# Nanobody design against an archaeal KH domain protein

The target is a KH type-2 domain-containing protein from Archaea, possibly just one domain of it.

Target sequence: MDRTLDMKFIRYINLFERITRVRTQHCFSYNAAVVFLVNKSEIARAIGESGKNIKKISQILEKKVKIIPCPSGPEDIHKFISDITYPIKFKSIGLKDDCLTINAGMQSRAALIGRDKLRLNEMKEILQQYFGIKELKIA

Starting nanobody (VHH): QLQLVESGGGLVQAGGSMRLSCAASGTVNVIWDGWHRQAPGKQRELVAKIFAELKSYDDSVKGRFTISRDNTKNTVYLQMNSLKVEDTAVYYCAARVFGPLAKYYWGQGTQVTVSS

The site spans three main stretches of the target: a loop and helix at P71–I77, a strand and acidic loop at I93–D98, and a helix end and loop at Q128–I133. Numbering is sequential along each chain, with no antibody scheme.

All structures and outcomes here come from computation, and none from measurement. The starting nanobody, which cannot be placed reliably on the target, is the first running best.

## 1. S56G

The change removes the hydroxyl side chain of binder S56 in CDR2, whose contacts are unknown. The mutant ranks worse and is dropped. It has no reliable pose to explain why.

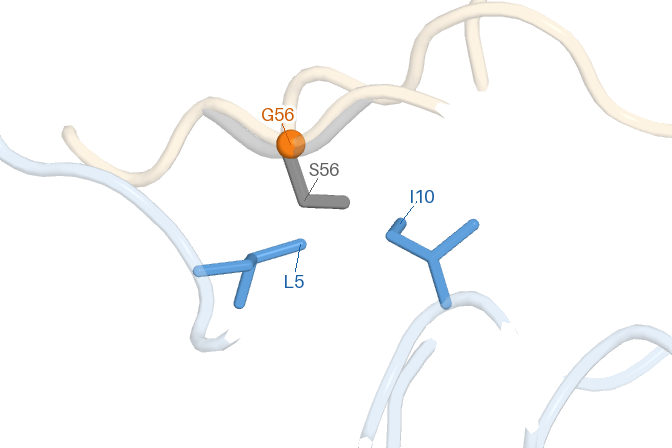
S56G near target L5 and I10, with the old binder overlaid on the new pose, the old side chain gray, the new residue orange and target residues blue. Throughout, dashed lines are the polar contacts of just the one model drawn; the text follows the consensus of the predictions, so the two can differ.

## 2. V30L, A52K

Binder V30 in CDR1 grows and A52 in CDR2 takes a positive charge; neither has known partners. The result is a predicted loss. The pose stays uncertain, and the two effects cannot be separated.

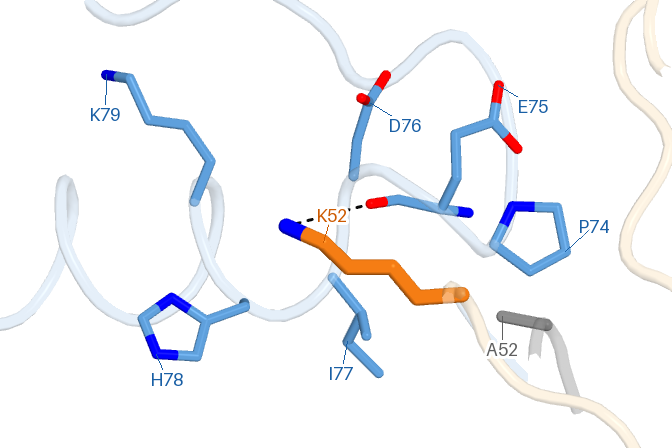
A52K beside target P74 through K79.

## 3. R96E

This reverses the charge of binder R96 in CDR3, which has no assignable contacts. The change is predicted to be damaging. The position may prefer a long, basic side chain, though no dependable structure shows this.

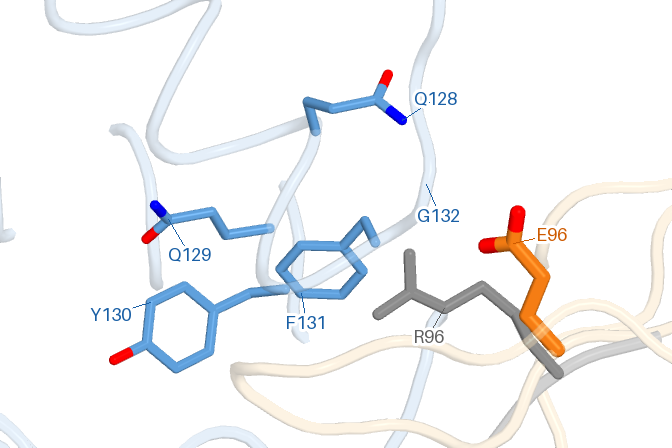
R96E beside target Q128 through G132.

## 4. K49L, S56I, Y104L

Aliphatic side chains replace binder K49 and S56 in CDR2 and Y104 in CDR3, all without established contacts. Together they are predicted to impair binding. Polar groups are lost, but the unsettled pose leaves the cause open.

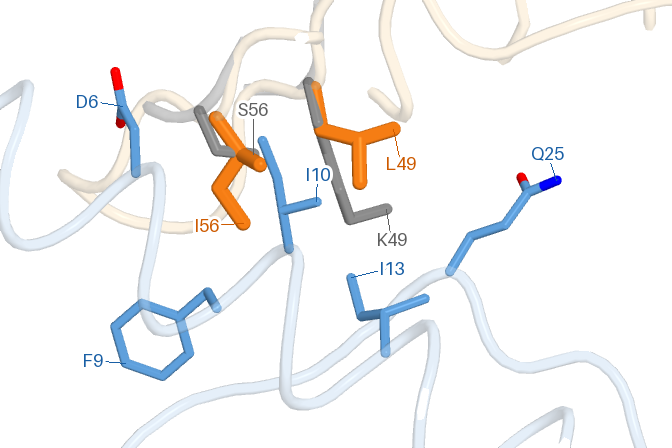
S56I and K49L near target D6, F9, I10 and I13, with the old binder overlaid on the new pose.

## 5. R96K

Binder R96, its partners still unknown, becomes lysine. The change is predicted to be tolerated, and the running best stays. The pose remains unclear, but the contrast with glutamate suggests that positive charge suits this position.

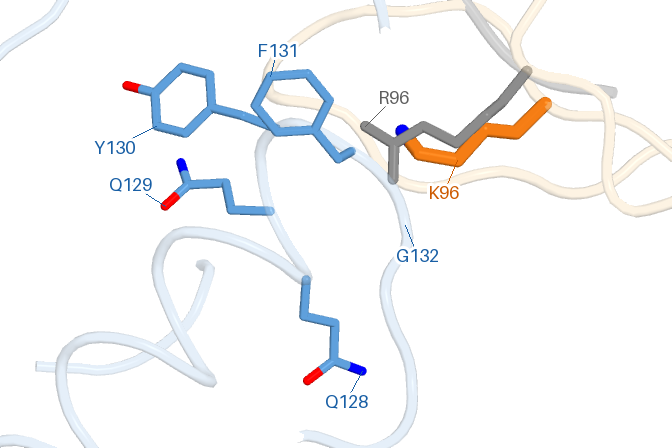
R96K beside target Q128 through G132.

## 6. P100G

Flexible glycine replaces rigid binder P100 in CDR3, which has no defined contacts. The mutant ranks about level and is not kept. Freeing the backbone here does not settle the pose.

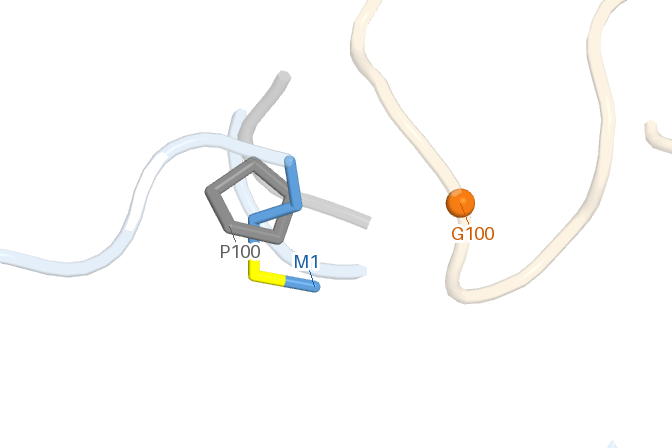
P100G near target M1, with the old binder overlaid on the new pose.

## 7. F51L, Y57R

Binder F51 and Y57, CDR2 aromatics with unknown partners, become leucine and arginine. The pair ranks worse. With placement still doubtful, neither change can be singled out.

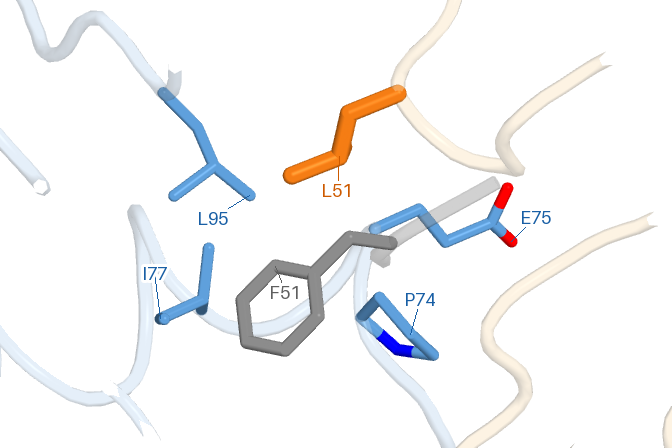
F51L near target P74, E75, I77 and L95, with the old binder overlaid on the new pose.

## 8. I31N, F98W

Binder I31 in CDR1 turns polar and F98 in CDR3 gets a larger ring system; their earlier contacts are undetermined. A predicted loss follows, with no trustworthy interface to account for it.

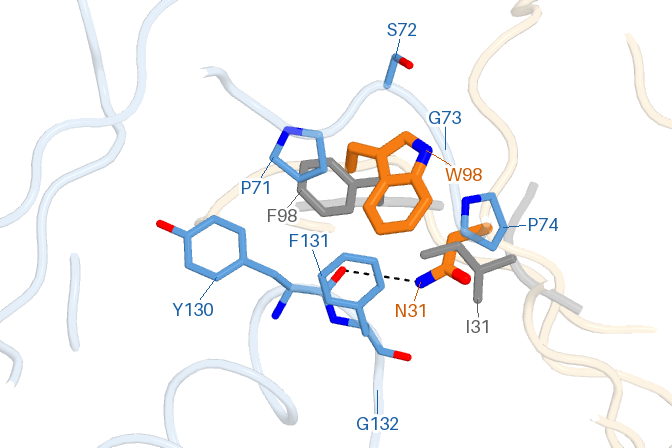
F98W and I31N near target P71–P74 and Y130–G132.

## 9. R96I, F98N

The binder's CDR3 gives up the charge of R96 and the ring of F98, neither yet reliably placed. The combination is predicted to be damaging. Its pose is unresolved, and either change could be responsible.

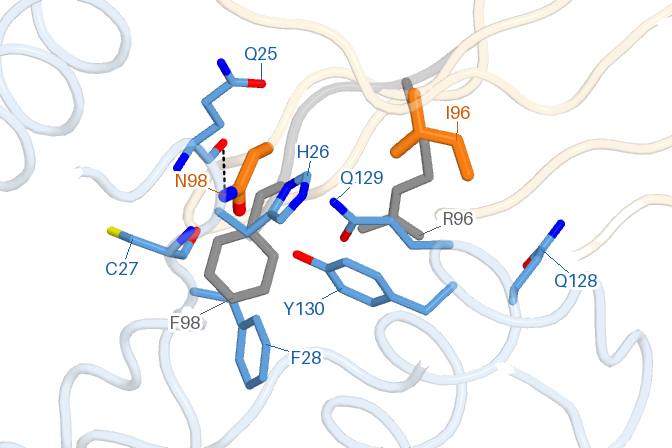
F98N and R96I near target Q25–F28 and Q128–Y130, with the old binder overlaid on the new pose.

## 10. N29I

Hydrophobic isoleucine replaces binder N29 in CDR1, an amide with no known partners. The predicted gain is large, and the mutant becomes the running best.

The nanobody now has a defined pose, with I29 grazing target C70, P71, S72 and G73. Such light contact hardly explains the size of the gain. Isoleucine may instead favor a CDR1 shape that lets other residues dock.

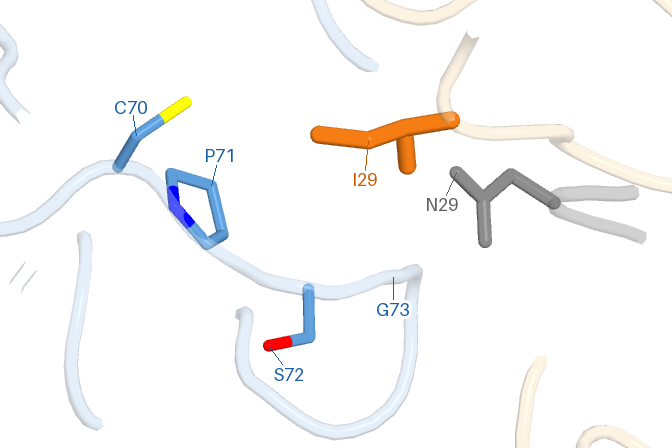
N29I beside target C70 through G73.

## 11. I31A, F51L, L101G

Three binder side chains shrink. Beforehand, I31 rests on target P74 and F131, F51 on target P74, I77, L95, F131 and I133, and L101 in CDR3 on target T4. The mutant ranks better, and all three changes carry forward.

Binder A31 keeps target F131, L51 keeps target P74 and I77, and G101 brushes target Q129. Binder L54 gains contact with target I93 and G94, and binder S56 with target K96, while target E75 loses its salt bridge to binder R69 and hydrogen bond to binder N71. Less bulk may let CDR2 settle against the strand, but no single change can take the credit.

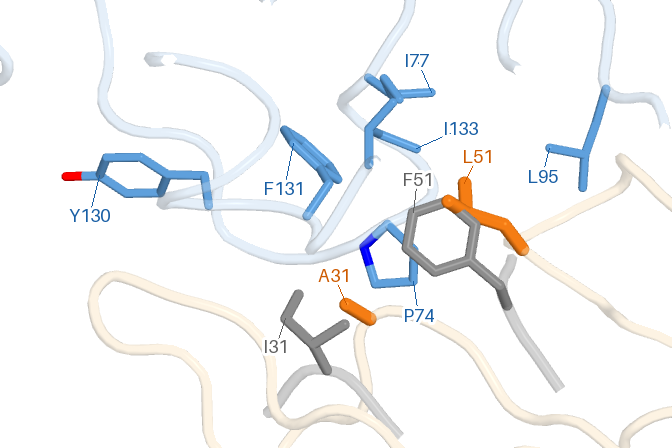
F51L and I31A among target P74, I77, L95, Y130, F131 and I133.

## 12. W32N

Binder W32 in CDR1, which hydrogen-bonds to the backbone of target F131, becomes asparagine. This is predicted to improve binding and joins the running best.

N32 preserves the bond, and binder framework residue L46 now meets target D97. The small amide probably supplies the same polar link with less crowding than the indole.

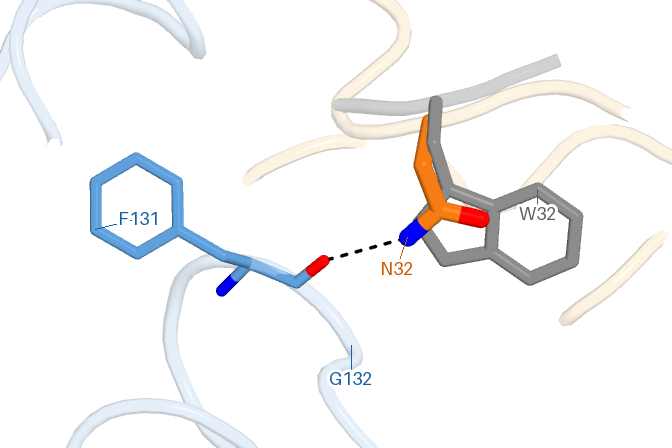
W32N beside target F131 and G132.

## 13. N32Y, A52G

Tyrosine replaces binder N32, bonded to the target F131 backbone, and glycine replaces binder A52, which lies against target P74 and E75. The mutant ranks worse and is set aside.

Y32 leans on target F131 without the hydrogen bond, and G52 scarcely reaches its former partners. Binder L51 and R96 gain packing with target F131, and binder F98 with target L37, but binder L46, K49 and S56 lose packing along target K96–D98. Either the bulky ring or the missing methyl could be shifting the interface.

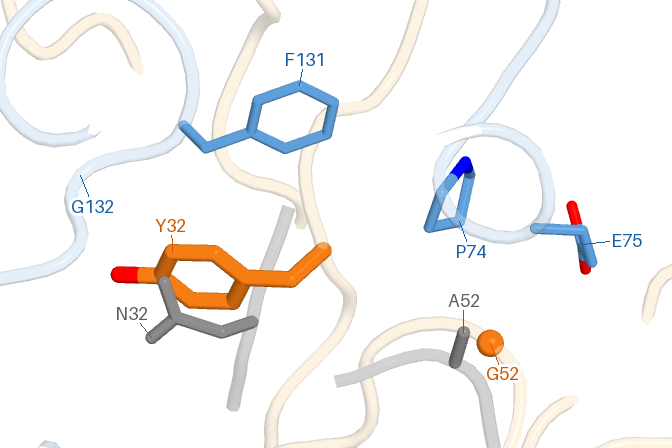
N32Y and A52G near target P74, E75, F131 and G132.

## 14. V97A, Y104T

Two binder CDR3 residues become smaller. V97 has no lasting target contact, whereas Y104 hydrogen-bonds to the backbone of target G132 and lies against target K134. The pair is predicted to be advantageous and is kept.

Neither new residue holds a steady contact, so the contacts do not explain the gain. An effect on loop shape is possible.

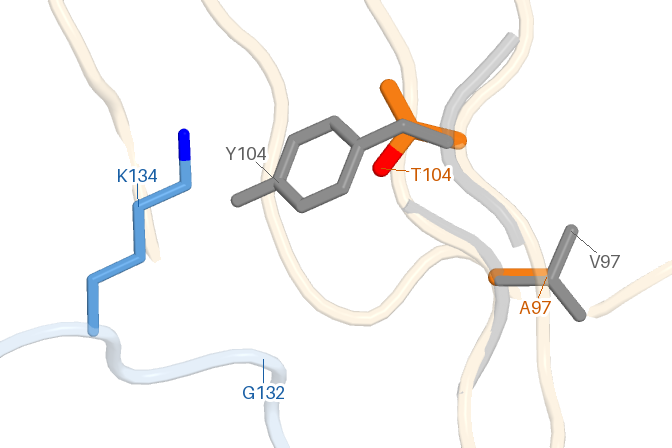
Y104T and V97A with target G132 and K134.

## 15. V30I

Binder V30, which only skims target P74, grows by one carbon. The ranking is essentially unchanged, so valine stays. I30 makes the same glancing contact, suggesting a peripheral position.

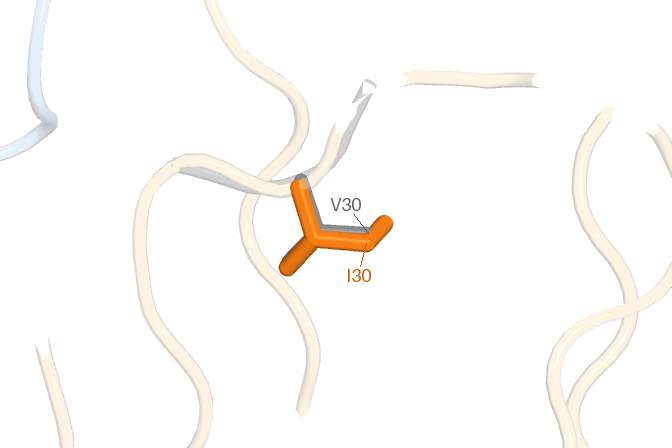
V30I, with no target residue near enough to draw.

## 16. F98E

Glutamate replaces binder F98, whose ring nestles against target P71, S72, G73, Y130 and F131. The predicted loss is large, and phenylalanine stays.

E98 retains target P71 and S72 and hydrogen-bonds to the G73 backbone, but leaves both target aromatics. Binder L46 moves from target D97 to D98, whose backbone now bonds to binder S56. Binder K49 loses target L95, and binder D59 approaches the like-charged target D97. A carboxylate is costly to bury, and the new hydrogen bonds probably cannot repay the lost aromatic packing.

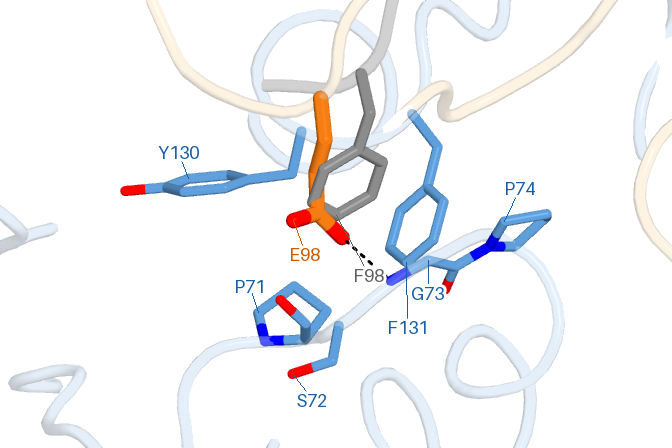
F98E among target P71–P74, Y130 and F131.

## 17. N32V

Binder N32, hydrogen-bonded to the target F131 backbone, becomes valine. The mutant ranks far worse and is discarded.

V32 makes only faint contact with target F131, and binder L46 leaves target D97. Valine's side chain cannot hydrogen-bond, which suggests that small size alone is insufficient here.

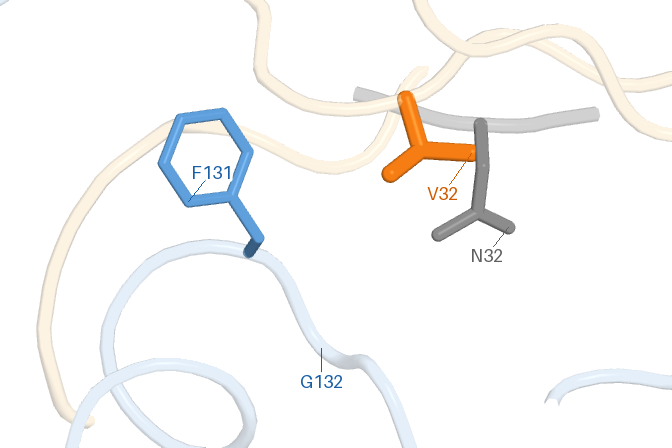
N32V beside target F131 and G132.

## What the predictions favor

The best design is mutant 14, carrying N29I, I31A, W32N, F51L, V97A, L101G and Y104T. It ranks far better than the start, and its interface is confidently predicted.

Final sequence: QLQLVESGGGLVQAGGSMRLSCAASGTVIVANDGWHRQAPGKQRELVAKILAELKSYDDSVKGRFTISRDNTKNTVYLQMNSLKVEDTAVYYCAARAFGPGAKTYWGQGTQVTVSS

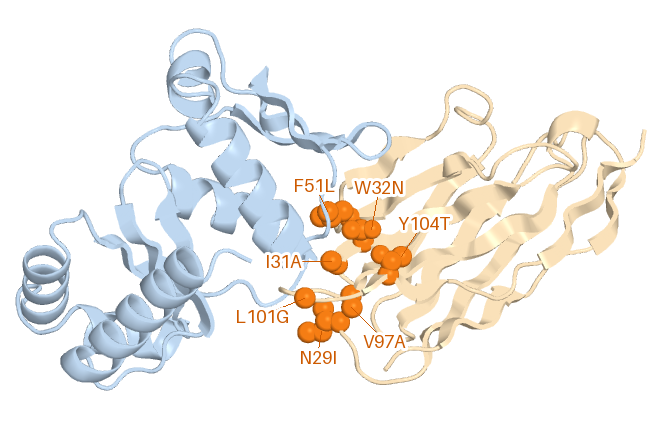
The final complex, with the target pale blue, the binder pale orange and side chains that differ from the start as orange spheres.

Single changes most clearly favor three binder features: an aromatic ring at 98 between target P71–G73 and Y130–F131, a compact hydrogen-bond donor at 32 for the target F131 backbone, and isoleucine over asparagine at 29. A basic residue also appears preferred at binder 96, where arginine in the final model bonds to the backbones of target Q128 and Q129.

Other modelled contacts lack an isolated test in this pose. Modest hydrophobic side chains cover the nonpolar surface: binder A31 on target F131, L51 on target P74, I77 and I133, A52 on target P74, L54 on target I93–L95, and P100 on target Y130. Polar links complete the interface. Binder K49 forms a salt bridge with target D98, binder S56 and G99 bond to the backbones of target D97 and Y130 respectively, and binder N71 again bonds to target E75.

The predictions favor keeping this mix of compact packing and backbone hydrogen bonds, while avoiding acidic residues at binder 96 and 98 and side chains at 32 that give up the hydrogen bond.